# Varying an antibody against a DUF7882 protein

The target is a DUF7882 domain-containing protein from Rathayibacter: MGALIFGAWRRRIEFDDRTLSHVRTAVGMRISRGVPFRLTWRTLHEAEYRSHAILVQPAALLEYRFDDSRLVVLNRLWLHELLRPGLGRDMVVTDEPRGIRRSDGTDPPASSQAP

The starting antibody Fv, numbered sequentially along each chain, is: VH: EVQLVESGGGLVQPGGSLRLSCAASGFTFSDYWMNWVRQAPGKGLEWVGEINVKNNGSTTHYAESVKGRFTISRDDSKNSLYLQMNSLKTEDTAVYYCARLPNYTSDFGDPDDDIEPWGQGTTVTVSS VL: DIVMTQTPLSLSVTPGQPASISCKSSQSFVPYRGITFINWVLQKPGQSPQRLIYEASNRDSGVPDRFSGSGSGTDFTLKISRVEAEDVGVYYCMQSLGNYTFGQGTKLEIK

Computed backbone of the complex, before any changes:
Amino acid sequence: MGALIFGAWRRRIEFDDRTLSHVRTAVGMRISRGVPFRLTWRTLHEAEYRSHAILVQPAALLEYRFDDSRLVVLNRLWLHELLRPGLGRDMVVTDEPRGIRRSDGTDPPASSQAP
Amino acid sequence: EVQLVESGGGLVQPGGSLRLSCAASGFTFSDYWMNWVRQAPGKGLEWVGEINVKNNGSTTHYAESVKGRFTISRDDSKNSLYLQMNSLKTEDTAVYYCARLPNYTSDFGDPDDDIEPWGQGTTVTVSS
Amino acid sequence: DIVMTQTPLSLSVTPGQPASISCKSSQSFVPYRGITFINWVLQKPGQSPQRLIYEASNRDSGVPDRFSGSGSGTDFTLKISRVEAEDVGVYYCMQSLGNYTFGQGTKLEIK
Repeated sequence: MGALIFGAWRRRIEFDDRTLSHVRTAVGMRISRGVPFRLTWRTLHEAEYRSHAILVQPAALLEYRFDDSRLVVLNRLWLHELLRPGLGRDMVVTDEPRGIRRSDGTDPPASSQAP
Repeated sequence: EVQLVESGGGLVQPGGSLRLSCAASGFTFSDYWMNWVRQAPGKGLEWVGEINVKNNGSTTHYAESVKGRFTISRDDSKNSLYLQMNSLKTEDTAVYYCARLPNYTSDFGDPDDDIEPWGQGTTVTVSS
Repeated sequence: DIVMTQTPLSLSVTPGQPASISCKSSQSFVPYRGITFINWVLQKPGQSPQRLIYEASNRDSGVPDRFSGSGSGTDFTLKISRVEAEDVGVYYCMQSLGNYTFGQGTKLEIK
């Protein structure tokens, strides 16, 4: 499990390496434009989602800690989704959007919700 | 006028090294991901790798065929992209292009985001 | 990586006649917000590649309206309604979702 380390108080925000790699890429691109934005994400605790947010300013103290980032192939659809709201809008960390279906169609039915 | 100009190609023996350069002009180079694409003689286009914008150190990604042997770097103060090629093989013989490829990570409404320039290419020949 | 397969690999066309180039992907592209990560690139003889079509069906600036792109899923097509002498070159499809991959190219020649 990787982490984003945020701010002078070094708040640890956990993401798996694949999510963290996309967050790092999108946050870095947003910071390069010099406009503050809110990063929002959800966590699942006992079948209940909890929403979280941080305000990311261009001078924010950010550190990205990976278990192994070398294996991540970027999904440009996911990057687009993270950046789509535009400058000054929230960056919402979503689940990875599907851009490709396996050729044999083995994905589970979308109507089935995990408990 | 947006331009990319490659240089540094030449003849090298297998196992050798070579460094390519790409000079950019006419756009804000530091805002964009950059790519290397190659074309072996009589063959199609093959993506080599990419480099992210400078923000806490540029990240790179490579095609499997070159991973571990090639290194992409950039110098935004010189508007320049580089490809360091080590442990060269005869299969690496190609024309090498620098290019901006579609990335979908630009801010909407920036006119430079609609431009996907390619350079003229520089030839690398790996031969005994 | 996603494999892109073009057919035909070579095409000889009488001027003024239509041409059609097929590109098949090894994985199905699922539409997302109307975006399809498929592009078409032309390399004219002795020149660098240049973009023709982005997002499967959008012509780049300055591309004549005789060029059109279409398709979904695994099947994408580039059509030229009336081939002209300046259209000679090699046409590549390219996917831009992940690591970029190109089709093998289709060489267009005039009869």

All structures and outcomes here are computed predictions, and real binding may differ.

## Contacts on both chains

What happens when heavy F108V, light F29S and light L97F are made together? They are predicted to impair binding relative to the starting design, our first reference. There, heavy F108 rests on target H80 and R84, light L97 meets target R76, L77, G99 and I100, and light F29 has no steady partner. The variant cannot be placed reliably, and no single mutation can be blamed.

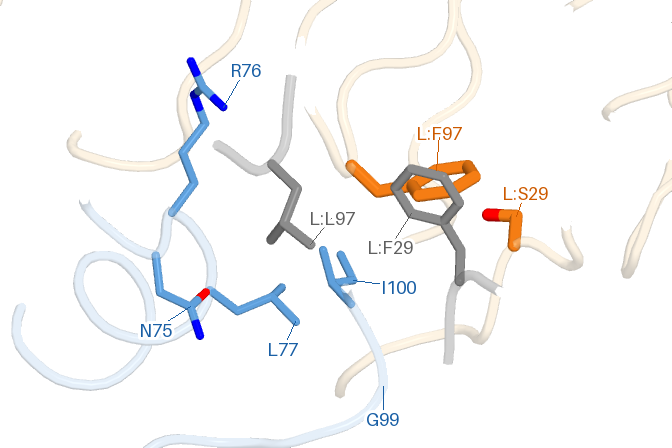
Light L97F and F29S with target R76, L77 and I100, showing old side chains in gray, new ones in orange and target residues in blue. These views use one predicted model apiece and draw its polar contacts as dashes; the discussion ignores those that don't recur across predictions.

What does heavy W33A do? It is predicted to be deleterious. The tryptophan covers target T25, M29 and L74, while the alanine variant's position is uncertain. A methyl group is probably too small for this largely nonpolar patch.

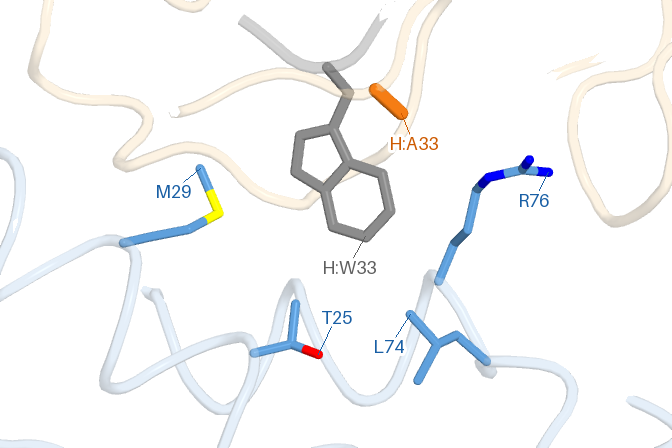
Heavy W33A with target T25, M29 and L74.

How do heavy Y104W, light R33S and light G98D fare? The modelled interface deteriorates. In the reference, heavy Y104 lies against target R76 and H80, light R33 forms a salt bridge with target E81, and the light G98 backbone hydrogen-bonds to target R76. Any of these could be disturbed, but there is no dependable structure to show which.

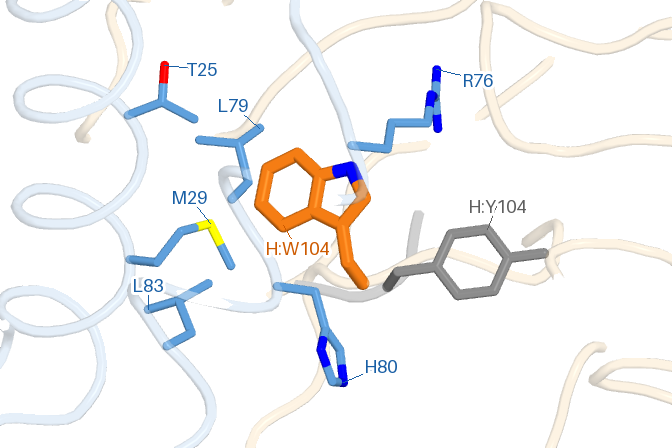
Heavy Y104W with target R76, L79 and H80.

## The heavy loops and light CDR1

What follows from heavy V53L, N55S and D107G? The trio is predicted to improve binding and becomes the reference. Heavy L53 packs against target M29, which valine only grazed, and heavy S55 gains a hydrogen bond to the backbone of target G28. Heavy G107 gives up the aspartate's salt bridges to target R30 and R33, but the antibody shifts and heavy D31 pairs with target R33. This trial alone cannot divide the credit.

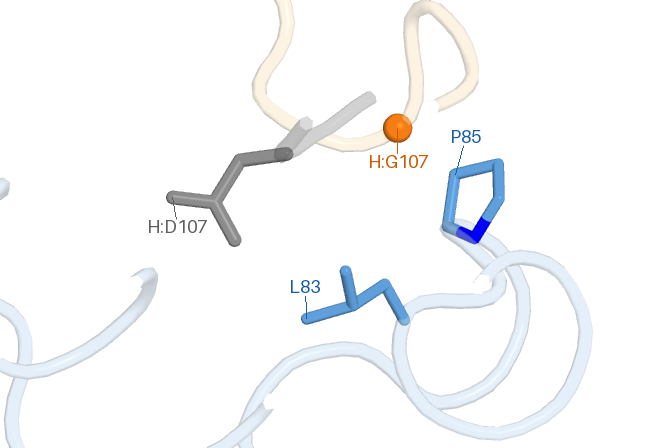
Heavy D107G with target L83 and P85, the earlier binder laid onto the variant's pose.

Does light P31N change anything? It is predicted to impair binding severely, and no reliable placement emerges. The proline only brushes target Q113, so contacts do not explain the loss. Its rigid ring may help shape light CDR1.

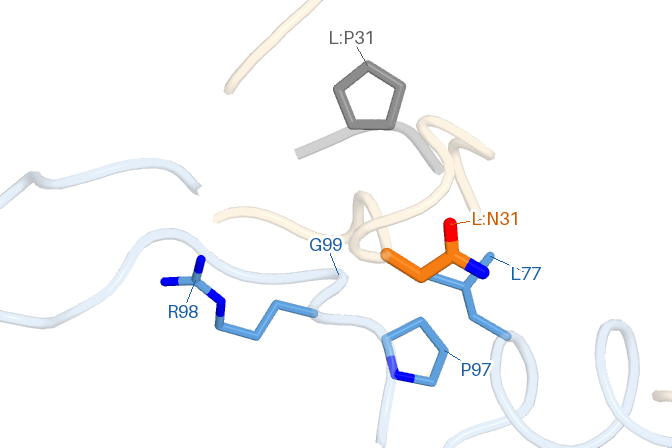
Light P31N laid onto the reference pose, with target L77, P97 and R98.

What about heavy T105D and F108Y with light N99D? The modelled interface deteriorates sharply. In the shifted reference, heavy F108 lies against target M29, R30 and R33, light N99 touches target V73, and heavy T105 has no steady contact. Two new charges or an extra hydroxyl could be costly to bury, though the variant's structure is too uncertain to tell.

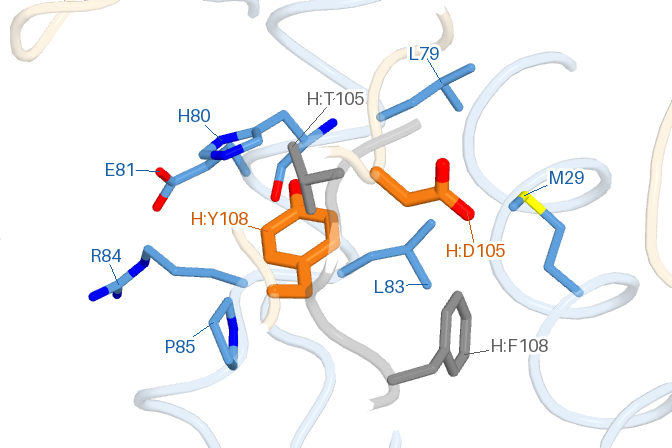
Heavy F108Y and T105D laid onto the reference pose, with target M29, L79 and L83.

How does the design respond to heavy W33D, N56Y and T105Y? This combination is predicted to be strongly deleterious, with no clear binding arrangement. A charge replaces heavy W33 against target T25, L74, R76 and L79. Bulky rings replace both heavy T105 and heavy N56, which hydrogen-bonds to the backbone of target T25 and G28. Losing the tryptophan plausibly contributes, given the alanine result.

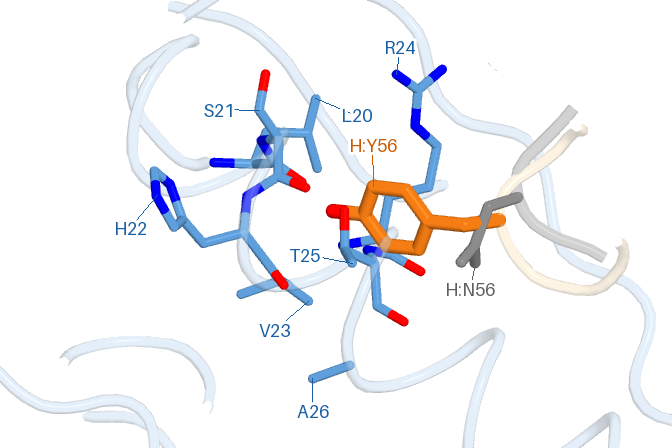
Heavy N56Y laid onto the reference pose, with target R24 and T25.

What if heavy G107D restores the aspartate? The reversal is predicted to impair binding. Where glycine only skims target L83 and P85, aspartate regains its salt bridges to target R30 and R33 and touches target L87. However, heavy D31 loses its hold on target S32 and R33. The two aspartates may compete for one arginine, so a new salt bridge must be weighed against what it displaces.

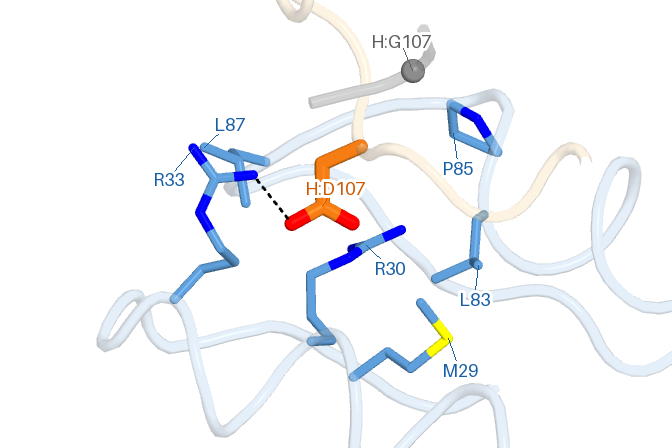
Heavy G107D with target R30, R33 and L87.

What is the effect of light R33I? The modelled interface deteriorates greatly. The arginine pairs with target E81 while lying against the like-charged target R84. Isoleucine can offer neither attraction nor repulsion, and the variant finds no convincing position, suggesting that the salt bridge matters more.

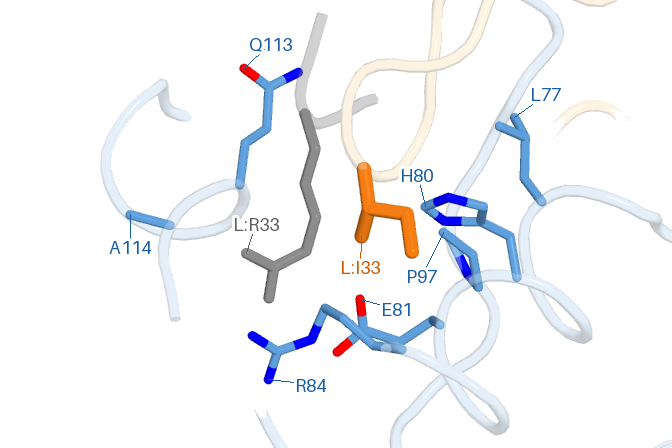
Light R33I laid onto the reference pose, with target H80, E81 and R84.

## Around target T25 and L74

Where does heavy N52L lead? It is predicted to be beneficial and joins the reference. Both side chains make only glancing contact with target T25 and L74, so the cause is not evident locally. Elsewhere, heavy T59 gains a hydrogen bond to target R24 and heavy K67 reaches target L71, while heavy N56 loses some contact with target T25 and G28. The loop may be settling differently.

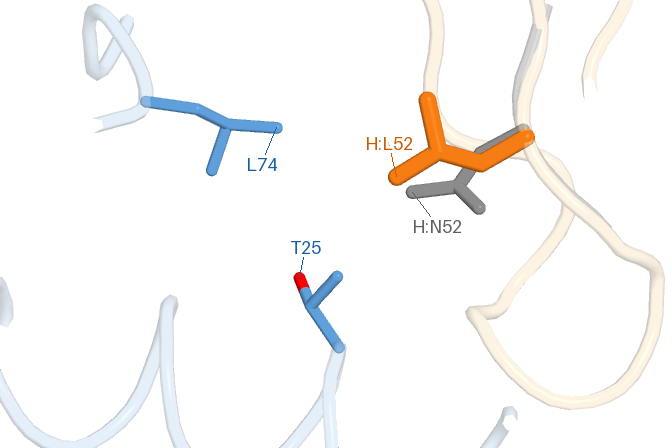
Heavy N52L with target T25 and L74.

What comes of heavy W33Y with light Y32F and L97F? Together they are predicted to impair binding greatly. In the reference, heavy W33 spans target T25, M29, L74 and L79, and both light residues press on target L77. The variant's contacts cannot be read with confidence, but the result suggests that shape matters even when large, mostly nonpolar side chains are kept.

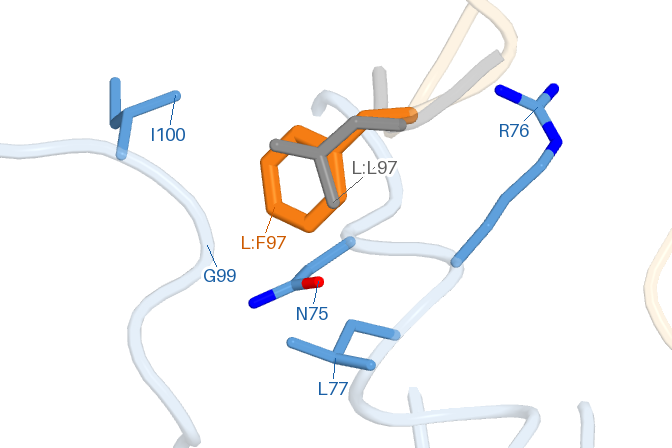
Light L97F laid onto the reference pose, with target R76, L77 and G99.

## The target helix from L77 to R84

How does light R33Y compare with the reference? It is predicted to be highly deleterious, and the complex becomes uncertain. Tyrosine can pack and hydrogen-bond but, like isoleucine, cannot replace the salt bridge to target E81. Positive charge is probably what both lack.

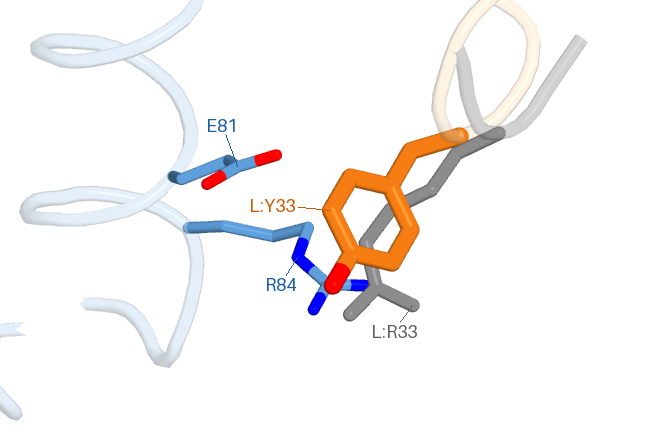
Light R33Y with target E81 and R84.

And if light R33Y comes with heavy Y32Q and light N99Y? Again the modelled interface deteriorates sharply, without a trustworthy structure. In the reference, heavy Y32 grazes target R33 and light N99 rests on target V73. Losing the light-chain arginine could account for the result, so little can be said of the other mutations.

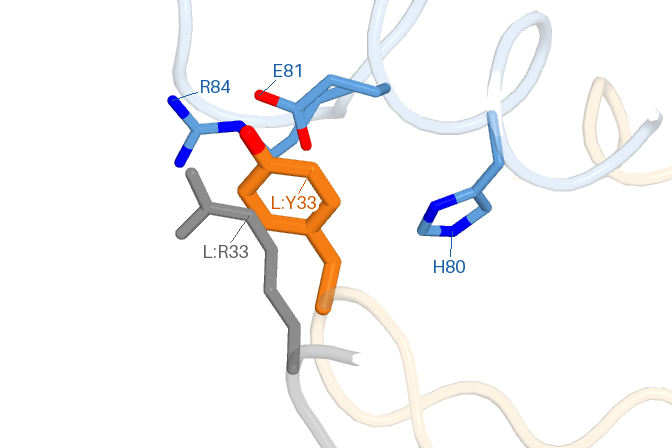
Light R33Y laid onto the reference pose, with target H80, E81 and R84.

What does light Y32T bring? It is predicted to improve binding and is carried forward. Threonine sits against target L77 as tyrosine did, so this contact does not explain the gain. A smaller, branched side chain may suit the loop better.

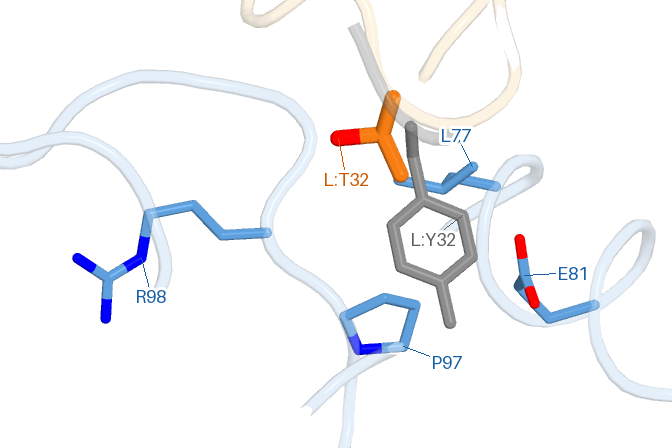
Light Y32T with target L77, E81, P97 and R98.

## The interface as a whole

The best design carries heavy N52L, V53L, N55S and D107G with light Y32T. It is confidently modelled and predicted to bind far better than the start.

Its sequence is: VH: EVQLVESGGGLVQPGGSLRLSCAASGFTFSDYWMNWVRQAPGKGLEWVGEILLKSNGSTTHYAESVKGRFTISRDDSKNSLYLQMNSLKTEDTAVYYCARLPNYTSGFGDPDDDIEPWGQGTTVTVSS VL: DIVMTQTPLSLSVTPGQPASISCKSSQSFVPTRGITFINWVLQKPGQSPQRLIYEASNRDSGVPDRFSGSGSGTDFTLKISRVEAEDVGVYYCMQSLGNYTFGQGTKLEIK

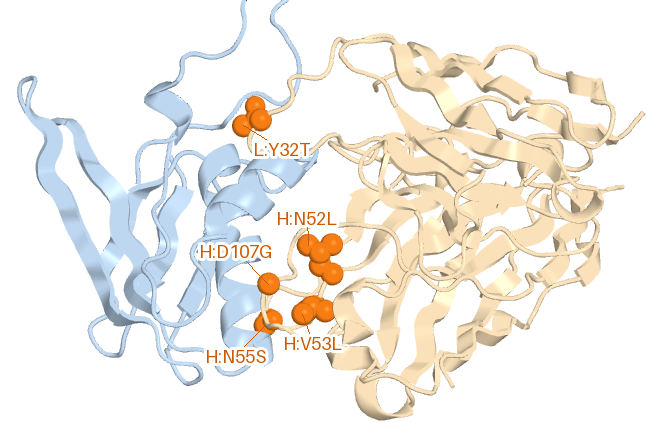
The final complex, with the target pale blue, the binder pale orange and the changed side chains as orange spheres.

The predictions favor a large aromatic, heavy W33, over target T25, M29, L74 and L79, with nonpolar heavy L53 alongside and small, polar heavy S55 and N56 bonding to the target backbone. Target R76 is surrounded by acidic heavy E50 and the rings of heavy Y104, light F37 and light Y100, and is held by the backbone of light L97 and G98. Light S28 and V30 pair with the backbone of the target's G99 to R101 loop.

They also favor arginine at light 33 facing target E81, threonine at light 32 and leucine at heavy 52. Glycine is preferred at heavy 107, with heavy D31 and D113 supplying the charges for target R33 and heavy F108 packing beside it. They argue against shrinking heavy W33, removing the charge of light R33, exchanging light P31 for asparagine, or returning aspartate to heavy 107.